# Mutating a nanobody against Trypanosoma Arp2/3 subunit 5

The target is subunit 5 of the Trypanosoma actin-related protein 2/3 complex, an assembly that nucleates branched actin filaments. The site is a mostly helical surface with a few loop residues, and the binder is a 120-residue nanobody.

Target sequence: MSRMAPLLDKVENIPFPNLTFPHIRNIASELVTMGASDADIERELTSLTSQQQDTLMKVLYCCLEHDSKSSSTYFRWHAKLYALVGPGSITRVLTEKKV

Starting nanobody: EVQLVESGGGLVQAGGSLRLSCAASGFTISTYYGTWYRQAPGKEREWVAAISPGGYTLYADSVKGRFTISRDNSKNTVYLQMNSLKPEDTAVYYCNVENDRSRPYYQNYWGQGTQVTVSS

Modelled complex:
Amino acid sequence: MSRMAPLLDKVENIPFPNLTFPHIRNIASELVTMGASDADIERELTSLTSQQQDTLMKVLYCCLEHDSKSSSTYFRWHAKLYALVGPGSITRVLTEKKV
Amino acid sequence: EVQLVESGGGLVQAGGSLRLSCAASGFTISTYYGTWYRQAPGKEREWVAAISPGGYTLYADSVKGRFTISRDNSKNTVYLQMNSLKPEDTAVYYCNVENDRSRPYYQNYWGQGTQVTVSS
Repeated sequence: MSRMAPLLDKVENIPFPNLTFPHIRNIASELVTMGASDADIERELTSLTSQQQDTLMKVLYCCLEHDSKSSSTYFRWHAKLYALVGPGSITRVLTEKKV
Repeated sequence: EVQLVESGGGLVQAGGSLRLSCAASGFTISTYYGTWYRQAPGKEREWVAAISPGGYTLYADSVKGRFTISRDNSKNTVYLQMNSLKPEDTAVYYCNVENDRSRPYYQNYWGQGTQVTVSS
């Protein structure tokens, strides 16, 4: 059972402009403590739904903005996610409207 | 001996450019992720730019459009081209490289840093 999937579901309806680090702190903690190899990241990402993948994309942008100390972990996940889902996911995240 | 050495820092006027180099010796960086960080006096270290082994790049918002990270595996080096420099870019710049955790030996190397000073 993926521990990230239910955490992603909890924040999927928060638009990116409204997303803050407290909203996603538990996801950030999972990403950092997992210590995943590139193969582990790829396997975890393919187990997520398309909606969960888009949610993770916006979570990763929030992590990079607010937790510079772990940026290498977040970048590795971002690079692998981008390779899987393509630039359309980034466009969908970055064009979300504040509510 | 394994080394990661930054160079290319210095004093430059606002609006100027510098190119930082991060050269590895004693190991091959072709499968490594590269990241540039910076730390100004009295502030926490912050990430600046990152590059994957395959060449995918990402930038901090504060430097996007002005800085370019690149790699040249034939020279075993990661670069940071810094254009349109501002006094706020004044910091010690650090290079970090890290390989995949599935390798027999996970490695995470830091350089000693290179000073960049941007005068107004």

Numbering is sequential along each chain and follows no antibody scheme. All structures and binding effects here are computed, and none should be taken as an experimental result.

In the starting model, the binder's CDR2 residues Ala50, Ser52, Tyr56 and Leu58 gather around target Phe75. Tyr33 of CDR1 touches the same ring, along with target Asp38 and Arg76, while Glu98 and Asp100 of CDR3 form salt bridges with that arginine. From the framework, Tyr37 and Trp47 meet a patch made of target Leu64, Ser68 and Ser71. Each design is made from the best sequence so far, called the parent sequence, and compared with it.

## 1. Ser52 to Asn and Asn99 to Ser

Next to the parent sequence, the design with Ser52 to Asn and Asn99 to Ser is predicted to bind far worse. In the parent, Ser52 rests against target Phe75, and Asn99 in CDR3 has no consistent partner. The variant cannot be placed reliably on the target, so its contacts are unknown, and this design alone cannot assign the blame. Neither mutation is kept.

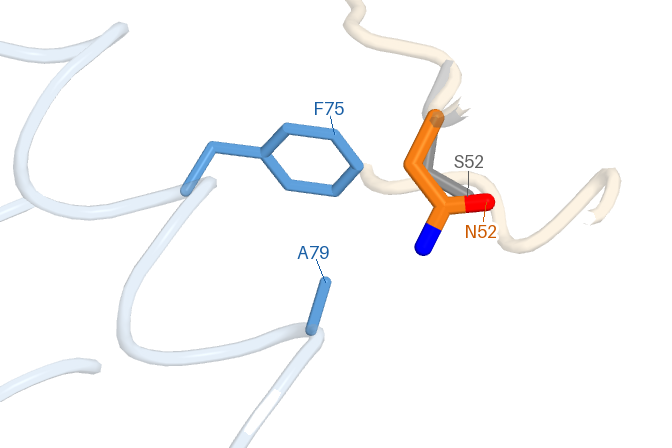
Ser52 to Asn, laid onto the parent's pose, with the old side chain gray, the new one orange and target Phe75 and Ala79 blue. Only one of the repeated predictions is pictured each time, with dashes for its possible hydrogen bonds; the description keeps to bonds found in a majority of the models.

## 2. Gly54 to Asp

With Gly54 to Asp, the modelled affinity appears higher than that of the parent sequence. This CDR2 position makes no lasting contact with the target as either residue, so the contacts do not explain the gain. Replacing a flexible glycine might steady the loop. Asp54 is carried forward.

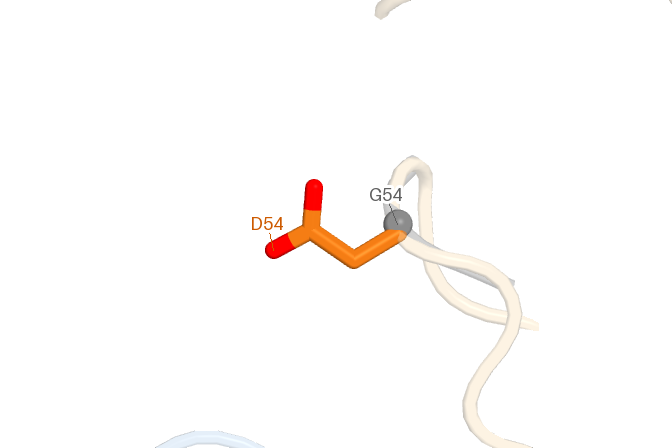
Gly54 to Asp, with no target residue near enough to be drawn.

## 3. Ser52 to Asn

On this prediction, Ser52 to Asn alone would make binding much weaker. The asparagine lies against target Phi75's ring just as the serine does, so the contact itself survives. Its larger amide may be harder to accommodate, or to desolvate, beside an aromatic side chain. The parent keeps Ser52.

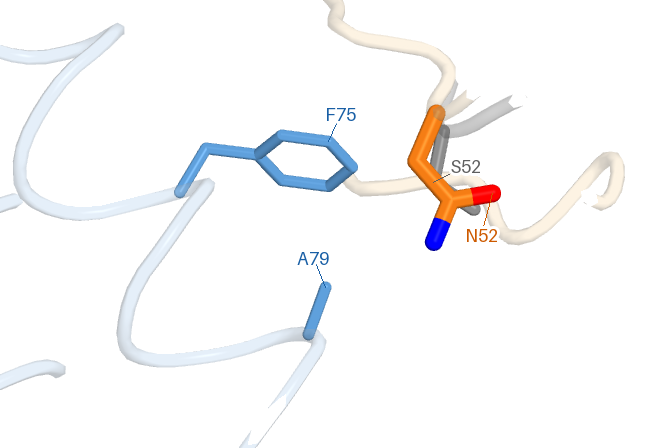
Ser52 to Asn beside target Phe75 and Ala79.

## 4. Arg101 to Tyr

As far as predicted binding goes, Arg101 to Tyr is detrimental. In the parent, this CDR3 arginine hydrogen-bonds to target Thr73 and lies against target Arg76 despite their shared positive charge. Tyrosine still touches target Arg76 and reaches target Gly35 and Ala36, but loses the hydrogen bond. Relieving the apparent repulsion is evidently not enough to help, and Arg101 stays.

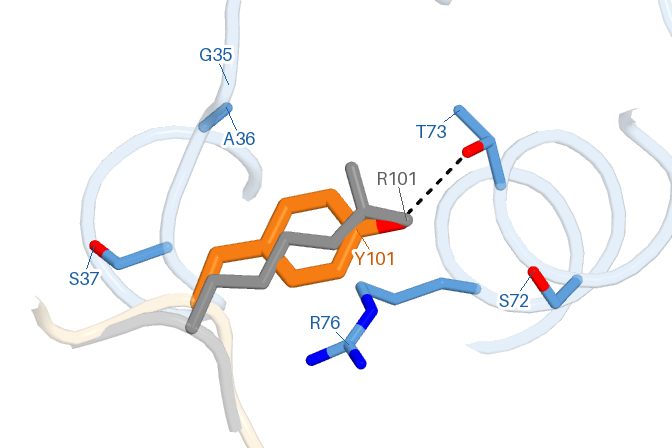
Arg101 to Tyr among target Gly35, Ala36, Ser37, Ser72, Thr73 and Arg76.

## 5. Asp100 to Asn and Ser102 to Val

The design with Asp100 to Asn and Ser102 to Val shows much poorer computed binding. The parent's Asp100 sits against target Ser37 and Asp38, hydrogen-bonding to the backbone of the latter. Asn100 bonds to that aspartate's side chain instead, while Val102 presses on target Ser37, which Ser102 only grazes. The backbone of binder Asn99 also loses a hydrogen bond to target Arg76 that it makes in the current parent.

The lost backbone bonds are a plausible cause, though the two mutations cannot be separated here. Both are dropped.

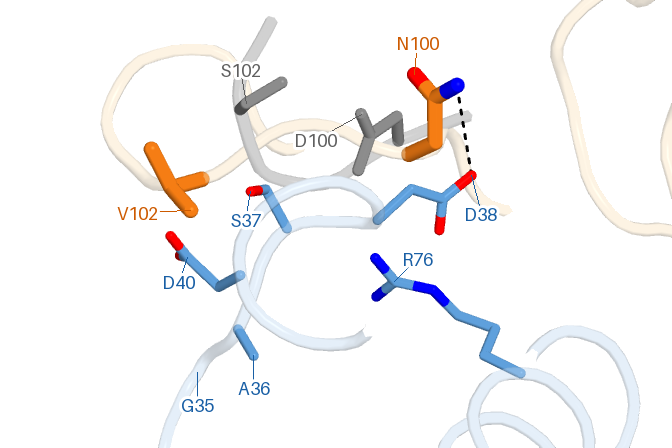
Asp100 to Asn and Ser102 to Val, with nearby target residues including Ser37, Asp38 and Arg76.

## 6. Asp100 to Glu

Asp100 to Glu is expected to leave the nanobody binding far less tightly. Glutamate still touches target Asp38 and still puts a negative charge beside it, but no longer bonds to its backbone. One extra methylene probably carries the carboxylate out of position, leaving the repulsion without the compensating hydrogen bond. Asp100 is retained.

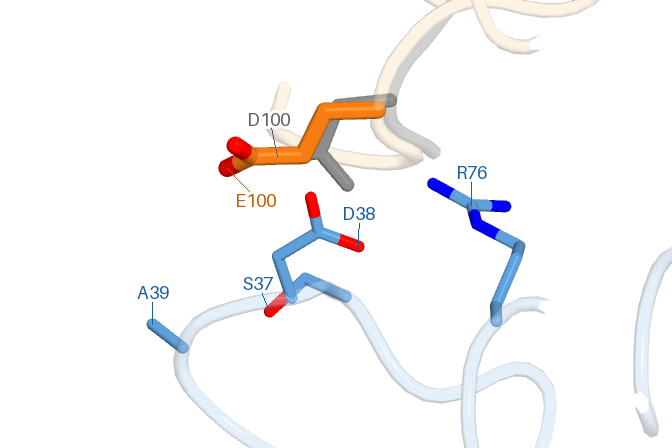
Asp100 to Glu near target Ser37, Asp38, Ala39 and Arg76.

## 7. Asn99 to Tyr

Compared with the parent sequence, the Asn99 to Tyr design binds far worse in the model. The hydrogen bond from this residue's backbone to target Arg76 gives way to a glancing contact, and neighbouring binder Glu98 stops packing against that arginine. The bulky ring may disturb the way CDR3 presents its main chain to the target. The mutation is discarded.

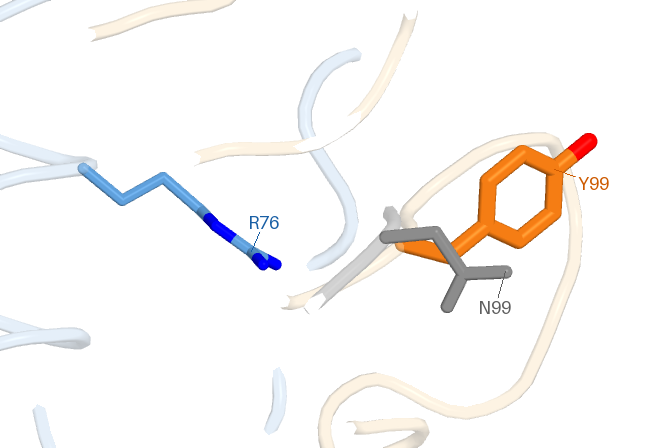
Asn99 to Tyr beside target Arg76.

## 8. Ile51 to Arg and Arg101 to Leu

With Ile51 to Arg and Arg101 to Leu, predicted affinity seems about the same as the parent's. Position 51 in CDR2 only brushes target Phe75 with either side chain. Leu101 gives up the arginine's contacts with target Thr73 and Arg76 and settles against target Gly35 and Ser37. The hydrogen bond to the threonine therefore looks dispensable, although one mutation could be offsetting the other. The parent sequence is unchanged.

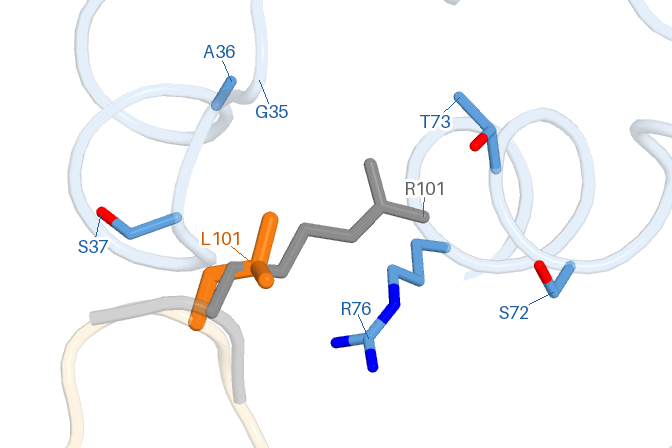
Arg101 to Leu among target Gly35, Ala36, Ser37, Ser72, Thr73 and Arg76.

## 9. Tyr56 to Arg and Arg101 to Lys

Together, Tyr56 to Arg and Arg101 to Lys would make binding much weaker, according to the prediction. The parent's Tyr56 lies across target Phe75, His78, Ala79 and Tyr82 and hydrogen-bonds to the histidine, while Arg101 engages target Thr73 and Arg76. No dependable pose emerges for the variant. Putting a charge into a largely aromatic patch is chemically the more drastic change, but its effect is not isolated. Neither mutation goes forward.

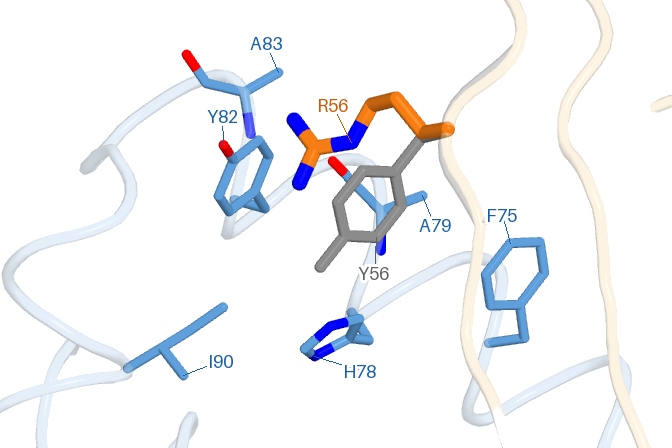
Tyr56 to Arg, laid onto the parent's pose, with target residues including Phe75, His78, Ala79 and Tyr82.

## 10. Asp100 to Val

For binding to the target, Asp100 to Val is computed to be strongly detrimental. The model finds no convincing placement for this design, so there are no new contacts to inspect. A branched, nonpolar side chain cannot accept a hydrogen bond, and presumably forfeits the aspartate's link to the backbone of target Asp38. Asp100 remains.

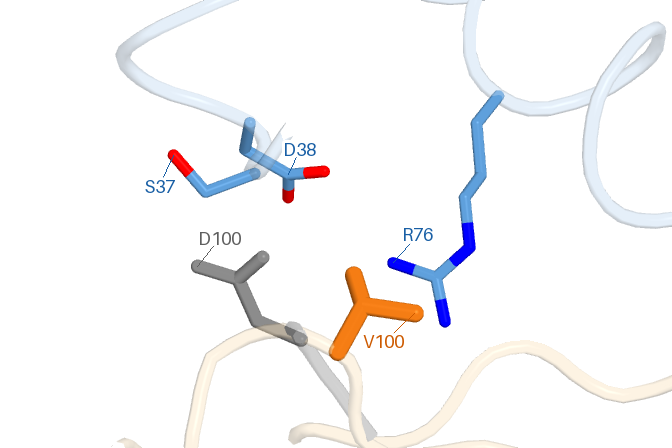
Valine in place of Asp100, superimposed on the parent's pose near target Ser37, Asp38 and Arg76.

## 11. Tyr56 to Leu

The Tyr56 to Leu design shows much poorer predicted binding. Leucine keeps the contacts with target Ala79 and Tyr82 but loses those with target Phe75 and His78, including the hydrogen bond. Hydrophobicity alone seems insufficient: this stretch of helix probably suits a broad, flat ring with a polar tip. Tyr56 stays.

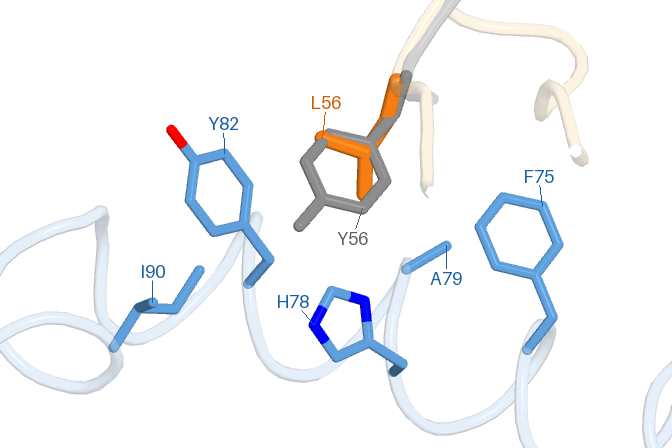
Tyr56 to Leu with target Phe75, His78, Ala79, Tyr82 and Ile90.

## 12. Tyr33 to Trp

In the model, Tyr33 to Trp probably leaves the nanobody binding about as tightly. The indole keeps target Phe75 and Arg76 as partners and adds target Ala79, but loses the tyrosine's packing and hydrogen bond with target Asp38. Around target Phe75, binder Thr35 and Trp47 come into contact as Ser52 and Tyr56 fall away. Gains and losses appear to cancel, and the parent keeps Tyr33.

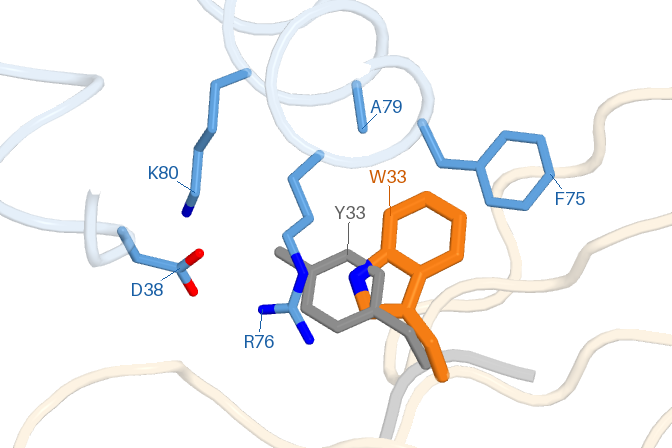
Tyr33 to Trp among target Asp38, Phe75, Arg76, Ala79 and Lys80.

## 13. Asn99 to Ser

Next to the parent sequence, the Asn99 to Ser design is predicted to bind better. Both residues hydrogen-bond to target Arg76 through their backbone, so the contacts offer no direct explanation. Given the result with tyrosine, a small side chain may let the loop take its bound shape more easily. The gain also suggests that Asn52 was the main liability in design 1. Ser99 joins Asp54 in the parent sequence.

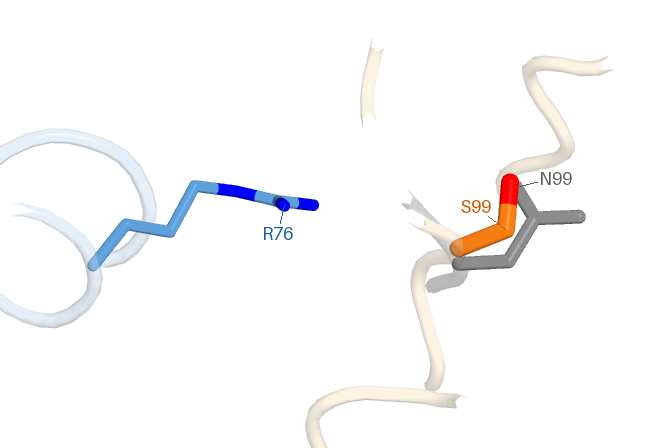
Asn99 to Ser beside target Arg76.

## 14. Gly34 to Ala

With Gly34 to Ala, computed affinity appears essentially the same as the parent's. Although this CDR1 position follows Tyr33, neither glycine nor alanine engages the target consistently. The added methyl seems to be tolerated without contributing anything, and it is not carried forward.

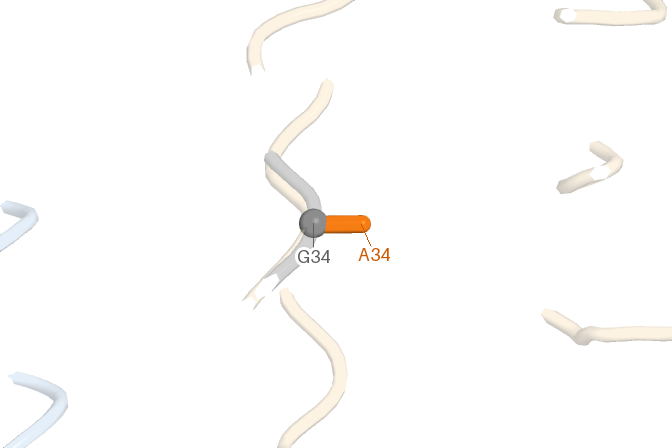
Gly34 to Ala, with no target residue close enough to show.

## 15. Ser52 to Asn and Pro104 to Tyr

On this prediction, Ser52 to Asn with Pro104 to Tyr would make binding weaker. Asn52 keeps the serine's contact with target Phe75 and adds one with target Ala79, while position 104 in CDR3 has no stable partner before or after. Design 3 makes the asparagine the likelier cause, despite its extra contact. The pair is rejected.

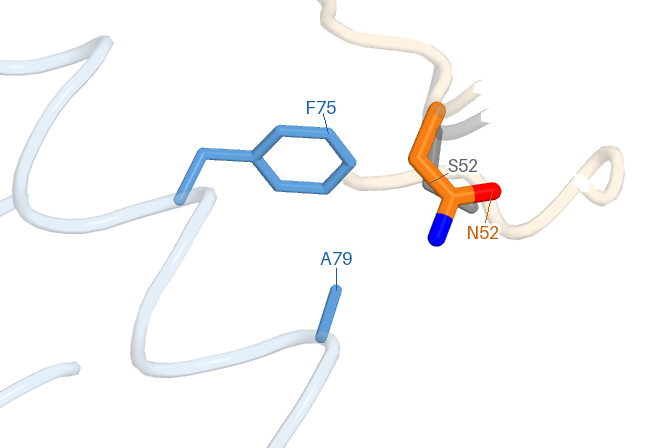
Ser52 to Asn, shown with target Phe75 and Ala79.

## 16. Ser102 to Asp and Pro104 to Tyr

As far as modelled binding goes, Ser102 to Asp with Pro104 to Tyr is beneficial. Asp102 only skims target Ser37, as the serine does, and Tyr104, like the proline, makes no persistent contact. The contacts leave the gain unexplained, and neither mutation is tested alone. A change in the shape or charge of CDR3 is one possibility. Both enter the parent sequence.

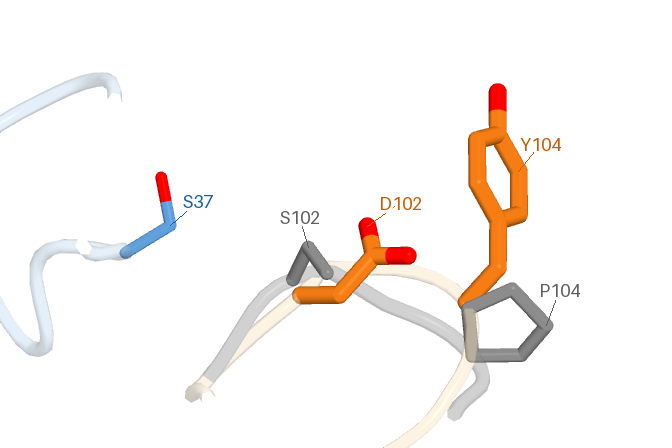
Ser102 to Asp and Pro104 to Tyr, with target Ser37.

## 17. Ala50 to Gly and Asp100 to Gly

The design with Ala50 to Gly and Asp100 to Gly shows far poorer binding in the model. Without its methyl, position 50 hardly reaches target Phe75, and Gly100 loses the bond to the backbone of target Asp38, keeping only a faint contact. Binder Tyr33 also lets go of that aspartate, and Trp47 loses its hydrogen bond to the backbone of target Leu64.

Binder Arg101 gains a contact with target Ser37 and a main-chain hydrogen bond with target Asp38, apparently too little to compensate. Either glycine could contribute to the loss, and neither is kept.

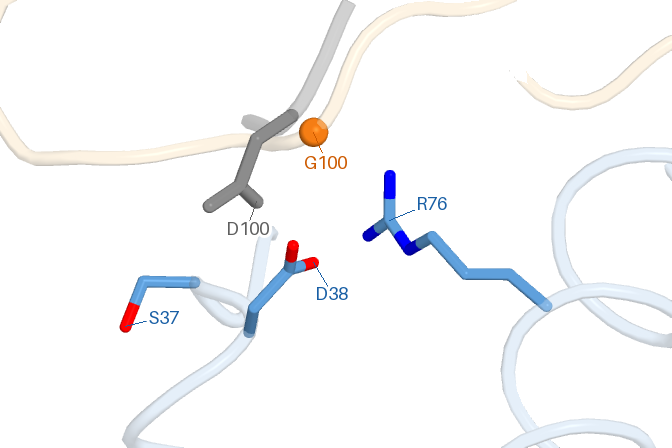
Asp100 to Gly near target Ser37, Asp38 and Arg76.

## 18. Ser52 to Thr and Tyr106 to Asn

Ser52 to Thr with Tyr106 to Asn is expected to leave the nanobody binding much less tightly. Thr52 loses the serine's contact with target Phe75, and Asn106 in CDR3 loses the tyrosine's light touch on target Arg76. The nanobody shifts on the target, and its Arg101 no longer hydrogen-bonds to target Ser72 or rests on target Arg76. A branched residue may fit poorly at position 52, but the other mutation could share the blame. The parent sequence stands.

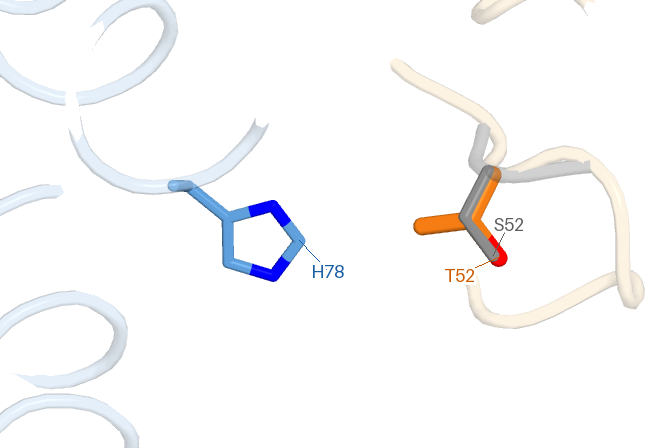
Ser52 to Thr, with the old binder laid onto the new pose and target His78 drawn.

## What this target wants from a binder

The best sequence is design 16, which carries Gly54 to Asp, Asn99 to Ser, Ser102 to Asp and Pro104 to Tyr. It is predicted to bind far better than the starting nanobody, and its interface is modelled with confidence.

Final sequence: EVQLVESGGGLVQAGGSLRLSCAASGFTISTYYGTWYRQAPGKEREWVAAISPDGYTLYADSVKGRFTISRDNSKNTVYLQMNSLKPEDTAVYYCNVESDRDRYYYQNYWGQGTQVTVSS

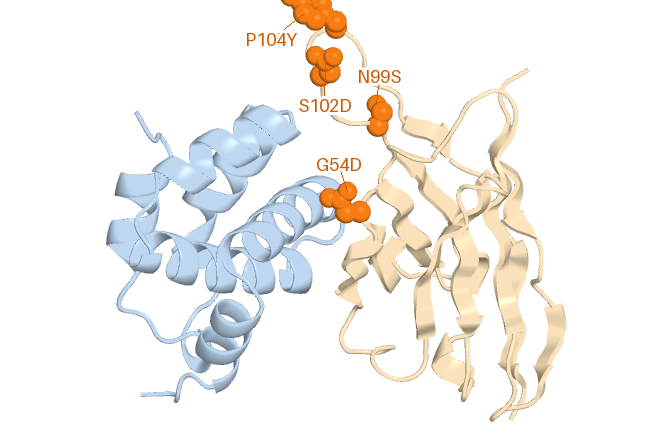
The final complex, with the target pale blue, the binder pale orange and side chains that differ from the start as orange spheres.

The predictions favor a close fit around target Phe75, made by the binder's small Ala50 and Ser52, its Leu58, and aromatic rings at 33 and 56. Position 33 accepts tyrosine or tryptophan, while 56 does best as a tyrosine that also bonds to target His78. Framework Tyr37 and Trp47 hold the patch around target Ser71, although they, like Leu58, are never mutated.

In CDR3, the favored arrangement meets target Arg76 with a salt bridge from Glu98, also untested, and a backbone hydrogen bond from a small Ser99. Position 100 prefers aspartate, which reaches the backbone of target Asp38. Arg101 bonds to target Ser72 and Thr73 but looks more negotiable.

The predictions argue against enlarging Ser52, putting a bulky ring at 99, removing the ring at 56 or replacing Asp100, even with a close relative. Like charges near each other are not in themselves a reason to mutate. The predicted gains come from loop side chains with little or no direct contact, so the favored approach is to preserve the contacting side chains and vary the loops that present them.